Designing a nanobody against a BrnT family toxin

The target is a bacterial BrnT family toxin, with this sequence: MKIDDFMWLPTIVEKLDSKHGVSPEEAEEVFFNKPRFLFVETGLHADEDVYSASGRTNSGRYMVVFFIRKESNTALIISARDMDRKERKRYERK

The starting nanobody, numbered sequentially rather than by an antibody scheme, is: QVQLVESGGGLVQVGGSLRLSCVVSGSIFVLLIMGWYRQAPGKRREMVADIDLLGSTKYAGSVKGRFTISRDNAKKTSYLQMNNVKPEDTGVYYCRLEFLDDYWGQGTQVTVSS

Predicted structure:
Amino acid sequence: MKIDDFMWLPTIVEKLDSKHGVSPEEAEEVFFNKPRFLFVETGLHADEDVYSASGRTNSGRYMVVFFIRKESNTALIISARDMDRKERKRYERK
Amino acid sequence: QVQLVESGGGLVQVGGSLRLSCVVSGSIFVLLIMGWYRQAPGKRREMVADIDLLGSTKYAGSVKGRFTISRDNAKKTSYLQMNNVKPEDTGVYYCRLEFLDDYWGQGTQVTVSS
Repeated sequence: MKIDDFMWLPTIVEKLDSKHGVSPEEAEEVFFNKPRFLFVETGLHADEDVYSASGRTNSGRYMVVFFIRKESNTALIISARDMDRKERKRYERK
Repeated sequence: QVQLVESGGGLVQVGGSLRLSCVVSGSIFVLLIMGWYRQAPGKRREMVADIDLLGSTKYAGSVKGRFTISRDNAKKTSYLQMNNVKPEDTGVYYCRLEFLDDYWGQGTQVTVSS
């Protein structure tokens, strides 16, 4: 999977900042720092499937970013959080 | 319209077990974080447990090791398995869904009797 562009809804930007302490820049960095992609679930419509990207920010923060893959290798970011302990162990073994 | 419907509440003896269910209906884009909150009379509503799309969980310290949250994405349902219940677990349990907004159920009463 290749992701090289991003879409943001204002409500998601606000929620990431206030509830998760994540900036849009931090979330996007994950996609360029050895990201590992996982299919998560089928969306409401055929082109709304949810994926996760696991990786690190430029500052070294271990993150999971949930997104919808859009056309033209574009991710619509819907959430982001720190990896839990099992996820970090799994990520570091690869 | 999104609706959250809790079930499984009722009377349970101290040390007993109870399983709560929350079914999400309506048109919602994604069930990002599903959770359970509770409120005892005269107290603030408190987080009990939550679970995200990948199954990552968080628990309040007072229930850790006794309660287990799980989810079935195909059924749009979250479950709260309550084991070894205590009198302090008495209260109204609310299902929560977090995405763009917070969605809440109407609540189900859990009463722990000795």

All structures and binding outcomes here are computer predictions, not measurements.

The first trial changes the binder's Phe29, in CDR1, to Leu, and predicted affinity holds steady. Leucine lies against the same target residues as the ring, Glu48 and Ile68, so an aromatic side chain seems unnecessary here. The starting design remains the current lead.

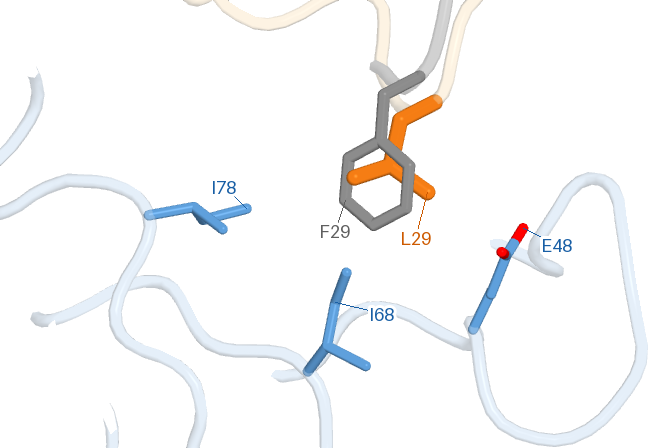
Phe29 to Leu near target Glu48, Ile68 and Ile78, with the old side chain in gray, the new one in orange and the target's residues in blue. The close-ups each come from a single predicted structure, whose polar contacts are dashed; only those that persist from model to model count as bonds in the text.

In CDR3, Asp101 to Met leaves the modelled interaction about as strong as before. The aspartate only grazes target Lys15, and methionine finds no lasting partner. This charge appears to contribute little, and the substitution is not kept.

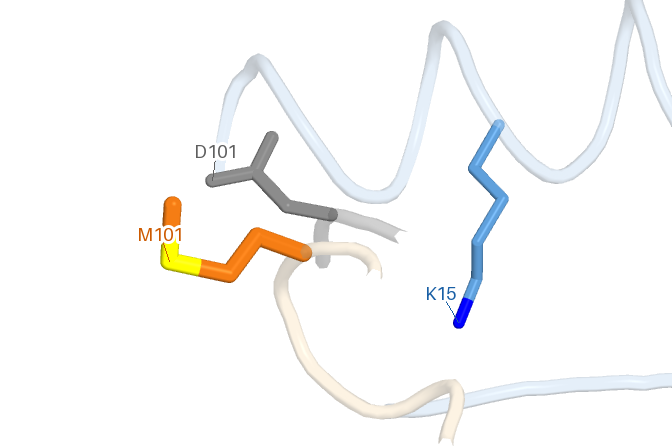
Asp101 to Met, shown with target Lys15.

Asp101 to Gln also scores level with the current lead, which stays in place. The neutral amide brushes Lys15 much as the acid does. With acidic, hydrophobic and polar side chains all faring alike, position 101 looks peripheral.

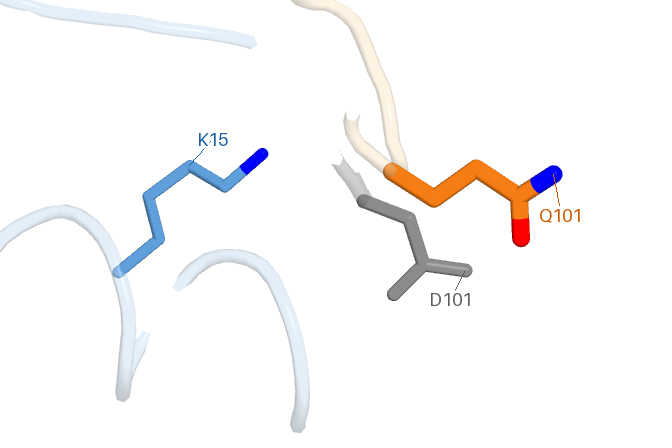
Asp101 to Gln beside target Lys15.

Changing Leu54 to Arg in CDR2 makes a poorer predicted binder. Leucine rests on the target's hydrophobic Val40 and Phe66. Arginine keeps Phe66, reaches Val64, hydrogen bonds to target Ser52 and Ser54, and forms a salt bridge with Glu87. However, it gives up Val40 and brings a positive charge close to target Arg81, costs that may outweigh the new polar contacts.

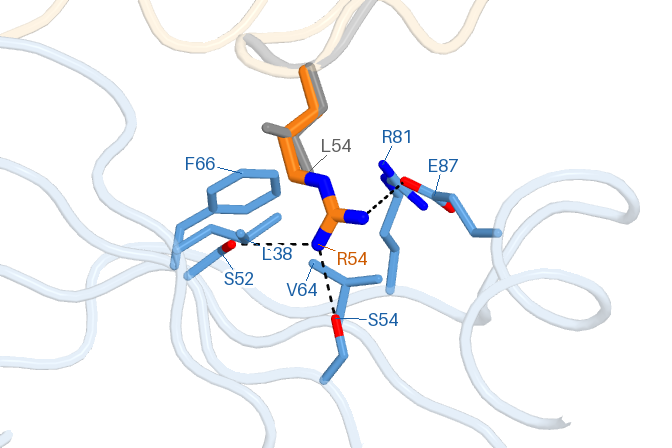
Leu54 to Arg among target Ser52, Ser54, Val64, Phe66, Arg81 and Glu87.

With Ser56 to Glu, also in CDR2, the modelled interaction gets weaker. Serine hydrogen bonds to target Asp84, while the variant has no reliably placed complex to inspect. Repulsion is a plausible cause, since glutamate would put one acid next to another.

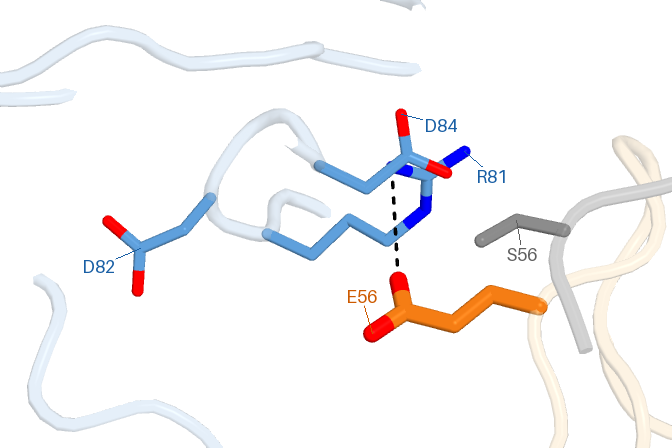
Ser56 to Glu, with target Arg81, Asp82 and Asp84.

Predicted affinity falls when Leu54 is changed to Val, and the model is unsure how the nanobody sits. Valine is hydrophobic but shorter, and may not reach Val40 and Phe66 as well. Taken with the arginine result, this suggests that the site suits a nonpolar side chain of leucine's length.

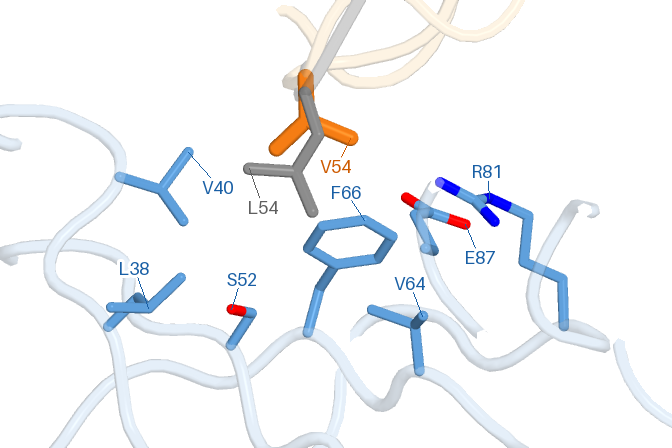
Leu54 to Val near target Val40, Val64 and Phe66.

Asp52 to Gln, in CDR2, is far inferior by the score. The aspartate forms a salt bridge with target Arg81, and without it no dependable binding arrangement emerges. Glutamine can hydrogen bond, but it is longer and lacks the negative charge that complements arginine.

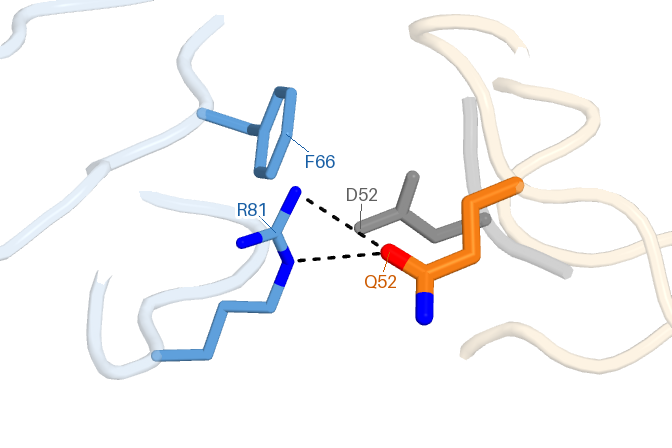
Asp52 to Gln, with target Phe66 and Arg81.

The next trial takes Asp52 to Pro, and predicted affinity drops sharply. Again the complex cannot be placed with any certainty. Proline might distort the loop, but what it shares with glutamine is the inability to form a salt bridge with Arg81, which is the simpler explanation.

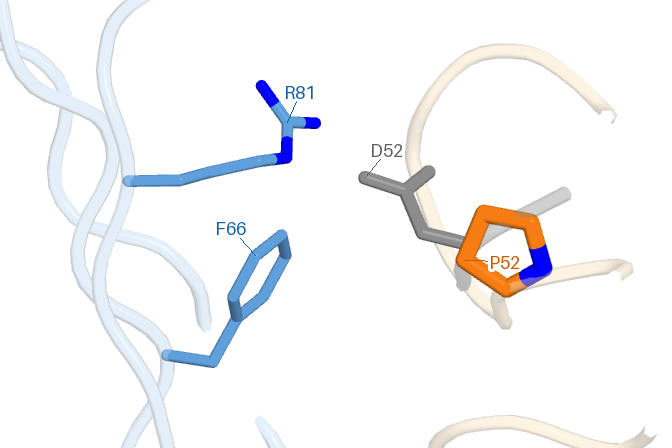
Asp52 to Pro, with target Phe66 and Arg81.

Back in CDR1, Phe29 to Ser makes the modelled interaction much stronger. Where the ring lay against target Glu48 and Ile68, serine nestles against Gly43 and Leu44 and hydrogen bonds to the Leu44 backbone. Since leucine made no difference here, the gain probably comes from a small polar side chain that can approach this target loop closely.

Other contacts rearrange as well. The binder's Val30 meets target Glu41, its Leu32 trades Ser79 for Ile78, and its Asp50 gains a salt bridge with Lys19. Its Leu53 and Leu100 lose touch with Phe66 and Ile12, respectively. The Ser29 design becomes the current lead.

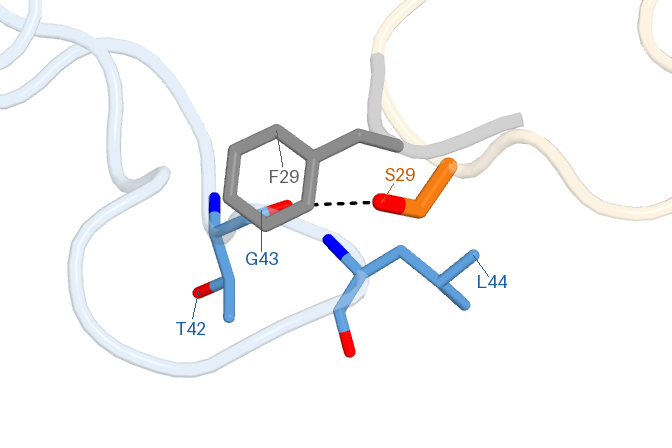
Phe29 to Ser beside target Thr42, Gly43 and Leu44, with the old binder laid onto the new pose.

On that background, Ser56 to His raises predicted affinity. The serine's hydrogen bond to target Asp84 gives way to a ring lying against both Arg81 and Asp84. Histidine offers more surface than serine without glutamate's negative charge, which may be why it suits this mixed-charge patch. His56 joins Ser29 in the current lead.

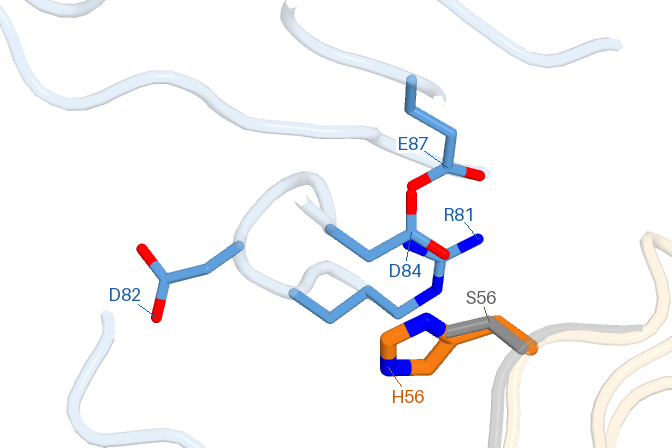
Ser56 to His near target Arg81, Asp82, Asp84 and Glu87.

Leu53 to Ile, in CDR2, gives a better predicted binder and is carried forward too. Both side chains touch target Val40 and Glu41, so the contacts do not explain the gain. Isoleucine branches closer to the backbone and may simply fit this stretch of strand more snugly.

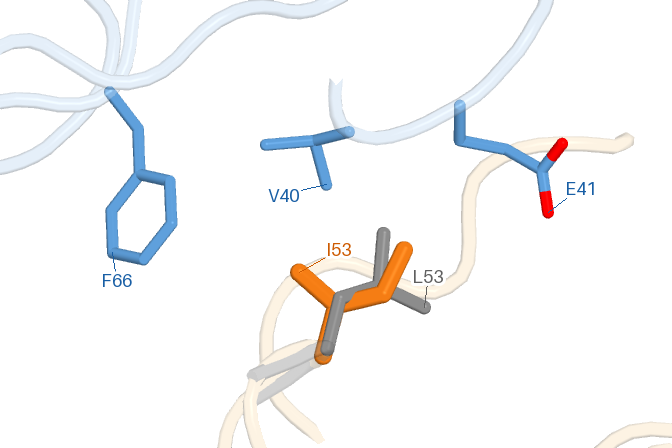
Leu53 to Ile, with target Val40, Glu41 and Phe66.

In CDR3, Phe99 to Tyr leaves predicted affinity essentially unchanged. Either ring covers the hydrophobic patch formed by target Val50, Ile68 and Ile78. The added hydroxyl seems tolerated without being useful, and the current lead keeps phenylalanine.

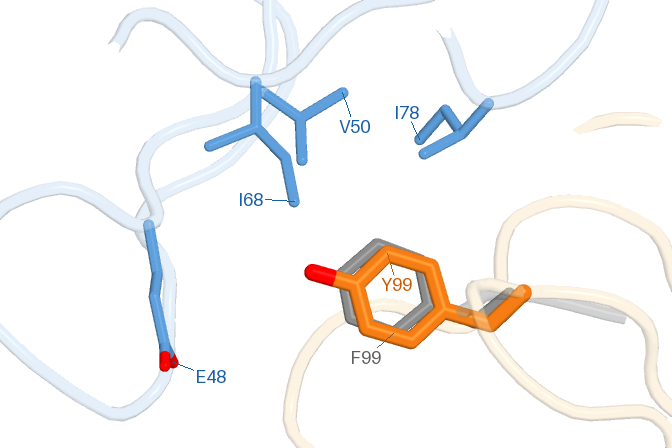
Phe99 to Tyr among target Glu48, Val50, Ile68 and Ile78.

Next door, Glu98 to Met makes a far poorer predicted binder. In the current lead, this glutamate forms salt bridges with Lys15 and Lys19 on a target helix. Methionine has similar reach but no charge, and the model no longer settles on a trustworthy complex. The pairing with these lysines probably helps anchor CDR3.

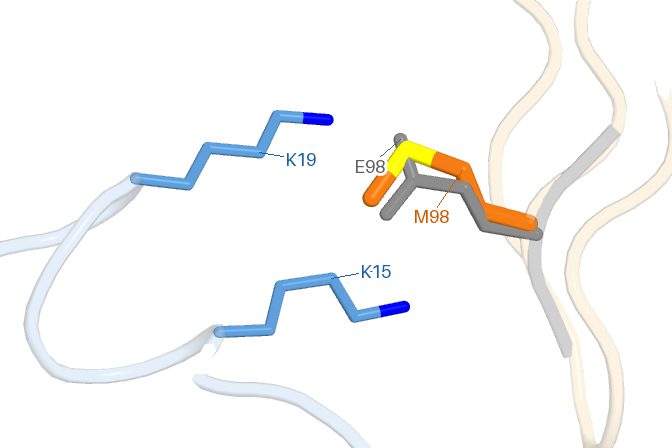
Glu98 to Met near target Lys15 and Lys19, with the variant laid onto the earlier design's pose.

Ile28 to Leu, in CDR1, is inferior by the score. Isoleucine makes only glancing contact with target Leu44, and leucine has no persistent contact at all. So faint a contact hardly accounts for the decline, and isoleucine may instead help shape the loop that presents Ser29.

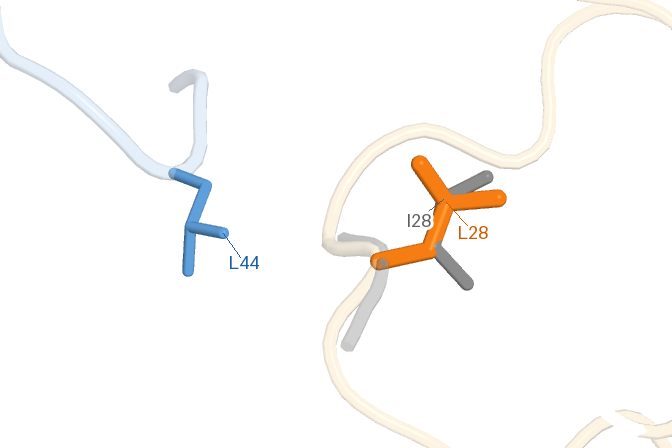
Ile28 to Leu beside target Leu44.

The modelled interaction gets much weaker with Asp102 to Ala in CDR3. The aspartate, which paired with target Lys19 in the starting design, forms a salt bridge with Lys15 in the current lead. Alanine holds on to nothing, the nanobody shifts on the target, and the binder's Asp50 loses its own bridge to Lys19. Unlike neighbouring Asp101, this acid seems to keep the wider interface aligned.

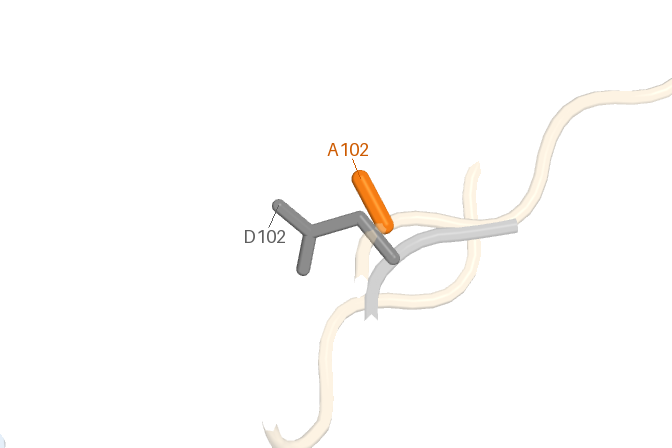
Asp102 to Ala, with the old binder laid onto the new pose and no target residue close enough to be drawn.

Asp52 to Lys lowers predicted affinity steeply. The aspartate now touches target Phe66 as well as pairing with Arg81, whereas the variant yields no credible placement. Lysine would set a positive charge against that arginine. As with glutamine and proline, losing the salt bridge is the likely common cause.

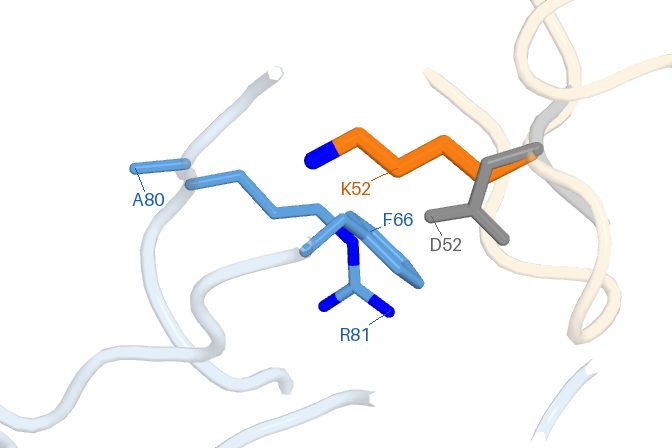
Asp52 to Lys near target Phe66, Ala80 and Arg81, with the variant laid onto the earlier design's pose.

Replacing Ile28 with Met weakens the modelled interaction. Methionine skims target Leu44 just as isoleucine does, but the binder's Ser29 loses a hydrogen bond that it makes to the Thr42 backbone in the current lead. Neither methionine nor leucine has isoleucine's branch near the backbone, which fits a role in shaping CDR1 without proving it.

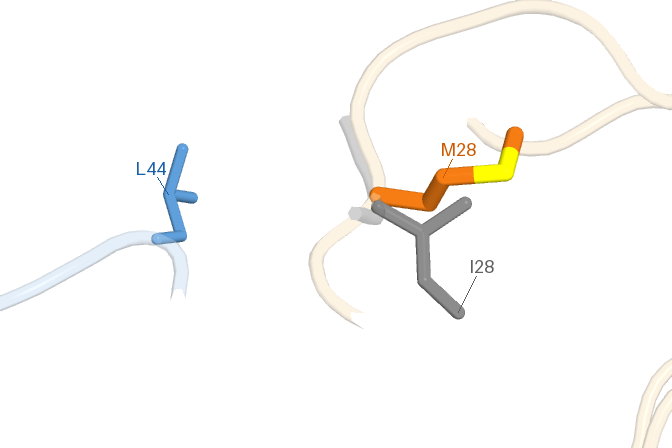
Ile28 to Met beside target Leu44.

Leu100 to Val, in CDR3, is on a par with the current lead by the score and is not adopted. Leucine leans on target Ile68, while valine only lightly brushes Leu9, Ile12, Ile68 and Ile78. The binder's Leu54 also slips off Val40, at no evident cost. The shortening that hurt at position 54 is tolerated here.

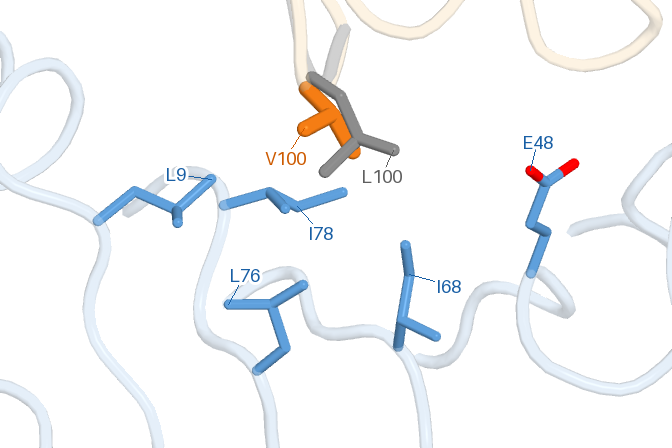
Leu100 to Val among target Leu9, Ile68, Leu76 and Ile78.

Phe99 to Trp makes neither a better nor a poorer predicted binder, so phenylalanine stays. The larger ring keeps target Val50, Ile68 and Ile78 and extends to Glu48. Meanwhile the binder's Ser29 exchanges its hydrogen bond to the Thr42 backbone for one to Glu48. The patch seems to accept any of these aromatics without rewarding extra bulk.

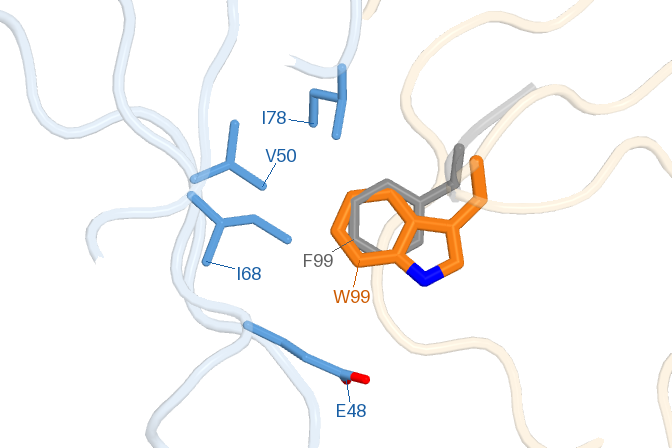
Phe99 to Trp among target Glu48, Val50, Ile68 and Ile78.

The best design overall carries Phe29 to Ser, Leu53 to Ile and Ser56 to His. It is a far better predicted binder than the starting nanobody, and its interface is modelled with confidence. Its sequence is: QVQLVESGGGLVQVGGSLRLSCVVSGSISVLLIMGWYRQAPGKRREMVADIDILGHTKYAGSVKGRFTISRDNAKKTSYLQMNNVKPEDTGVYYCRLEFLDDYWGQGTQVTVSS

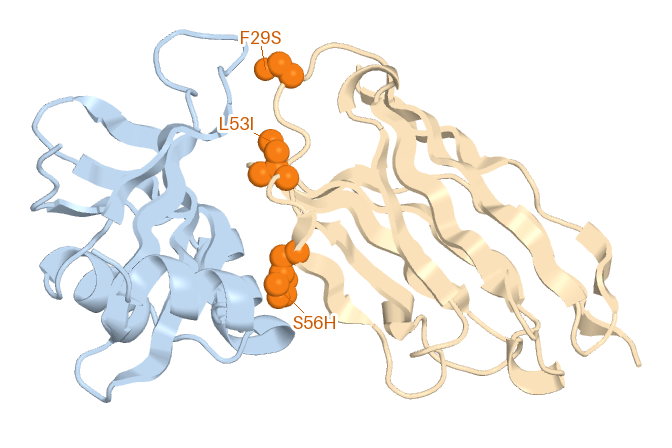
The final complex, with the target in pale blue, the binder in pale orange and the side chains that differ from the start as orange spheres.

Against this target, the predictions favor a binder that covers the hydrophobic strands and meets the surrounding positive charges with acids. The binder's Asp52 pairs with target Arg81, Glu98 with Lys15 and Lys19, and Asp102 with Lys15. Every substitution tried at these positions brings a large predicted loss, so neutralizing or reversing them is the main thing to avoid. Position 101, by contrast, does as well without its charge.

For the strands, the predictions favor Ile53 against target Val40 and Glu41, Leu54 against Val40 and Phe66, and an aromatic at 99 over Val50, Ile68 and Ile78, with leucine or valine at 100. The binder's Val30 and Leu32 also lie on this surface, though neither is varied here. Position 54 fares worse when shortened to valine or given arginine's charge.

At the edges, the predictions favor a small hydrogen-bonding serine at 29 over a bulky hydrophobic residue, placed against the backbone of target Thr42 and Leu44, with isoleucine kept at 28. At 56 they favor histidine resting against target Arg81, and disfavor an acid so close to Asp84.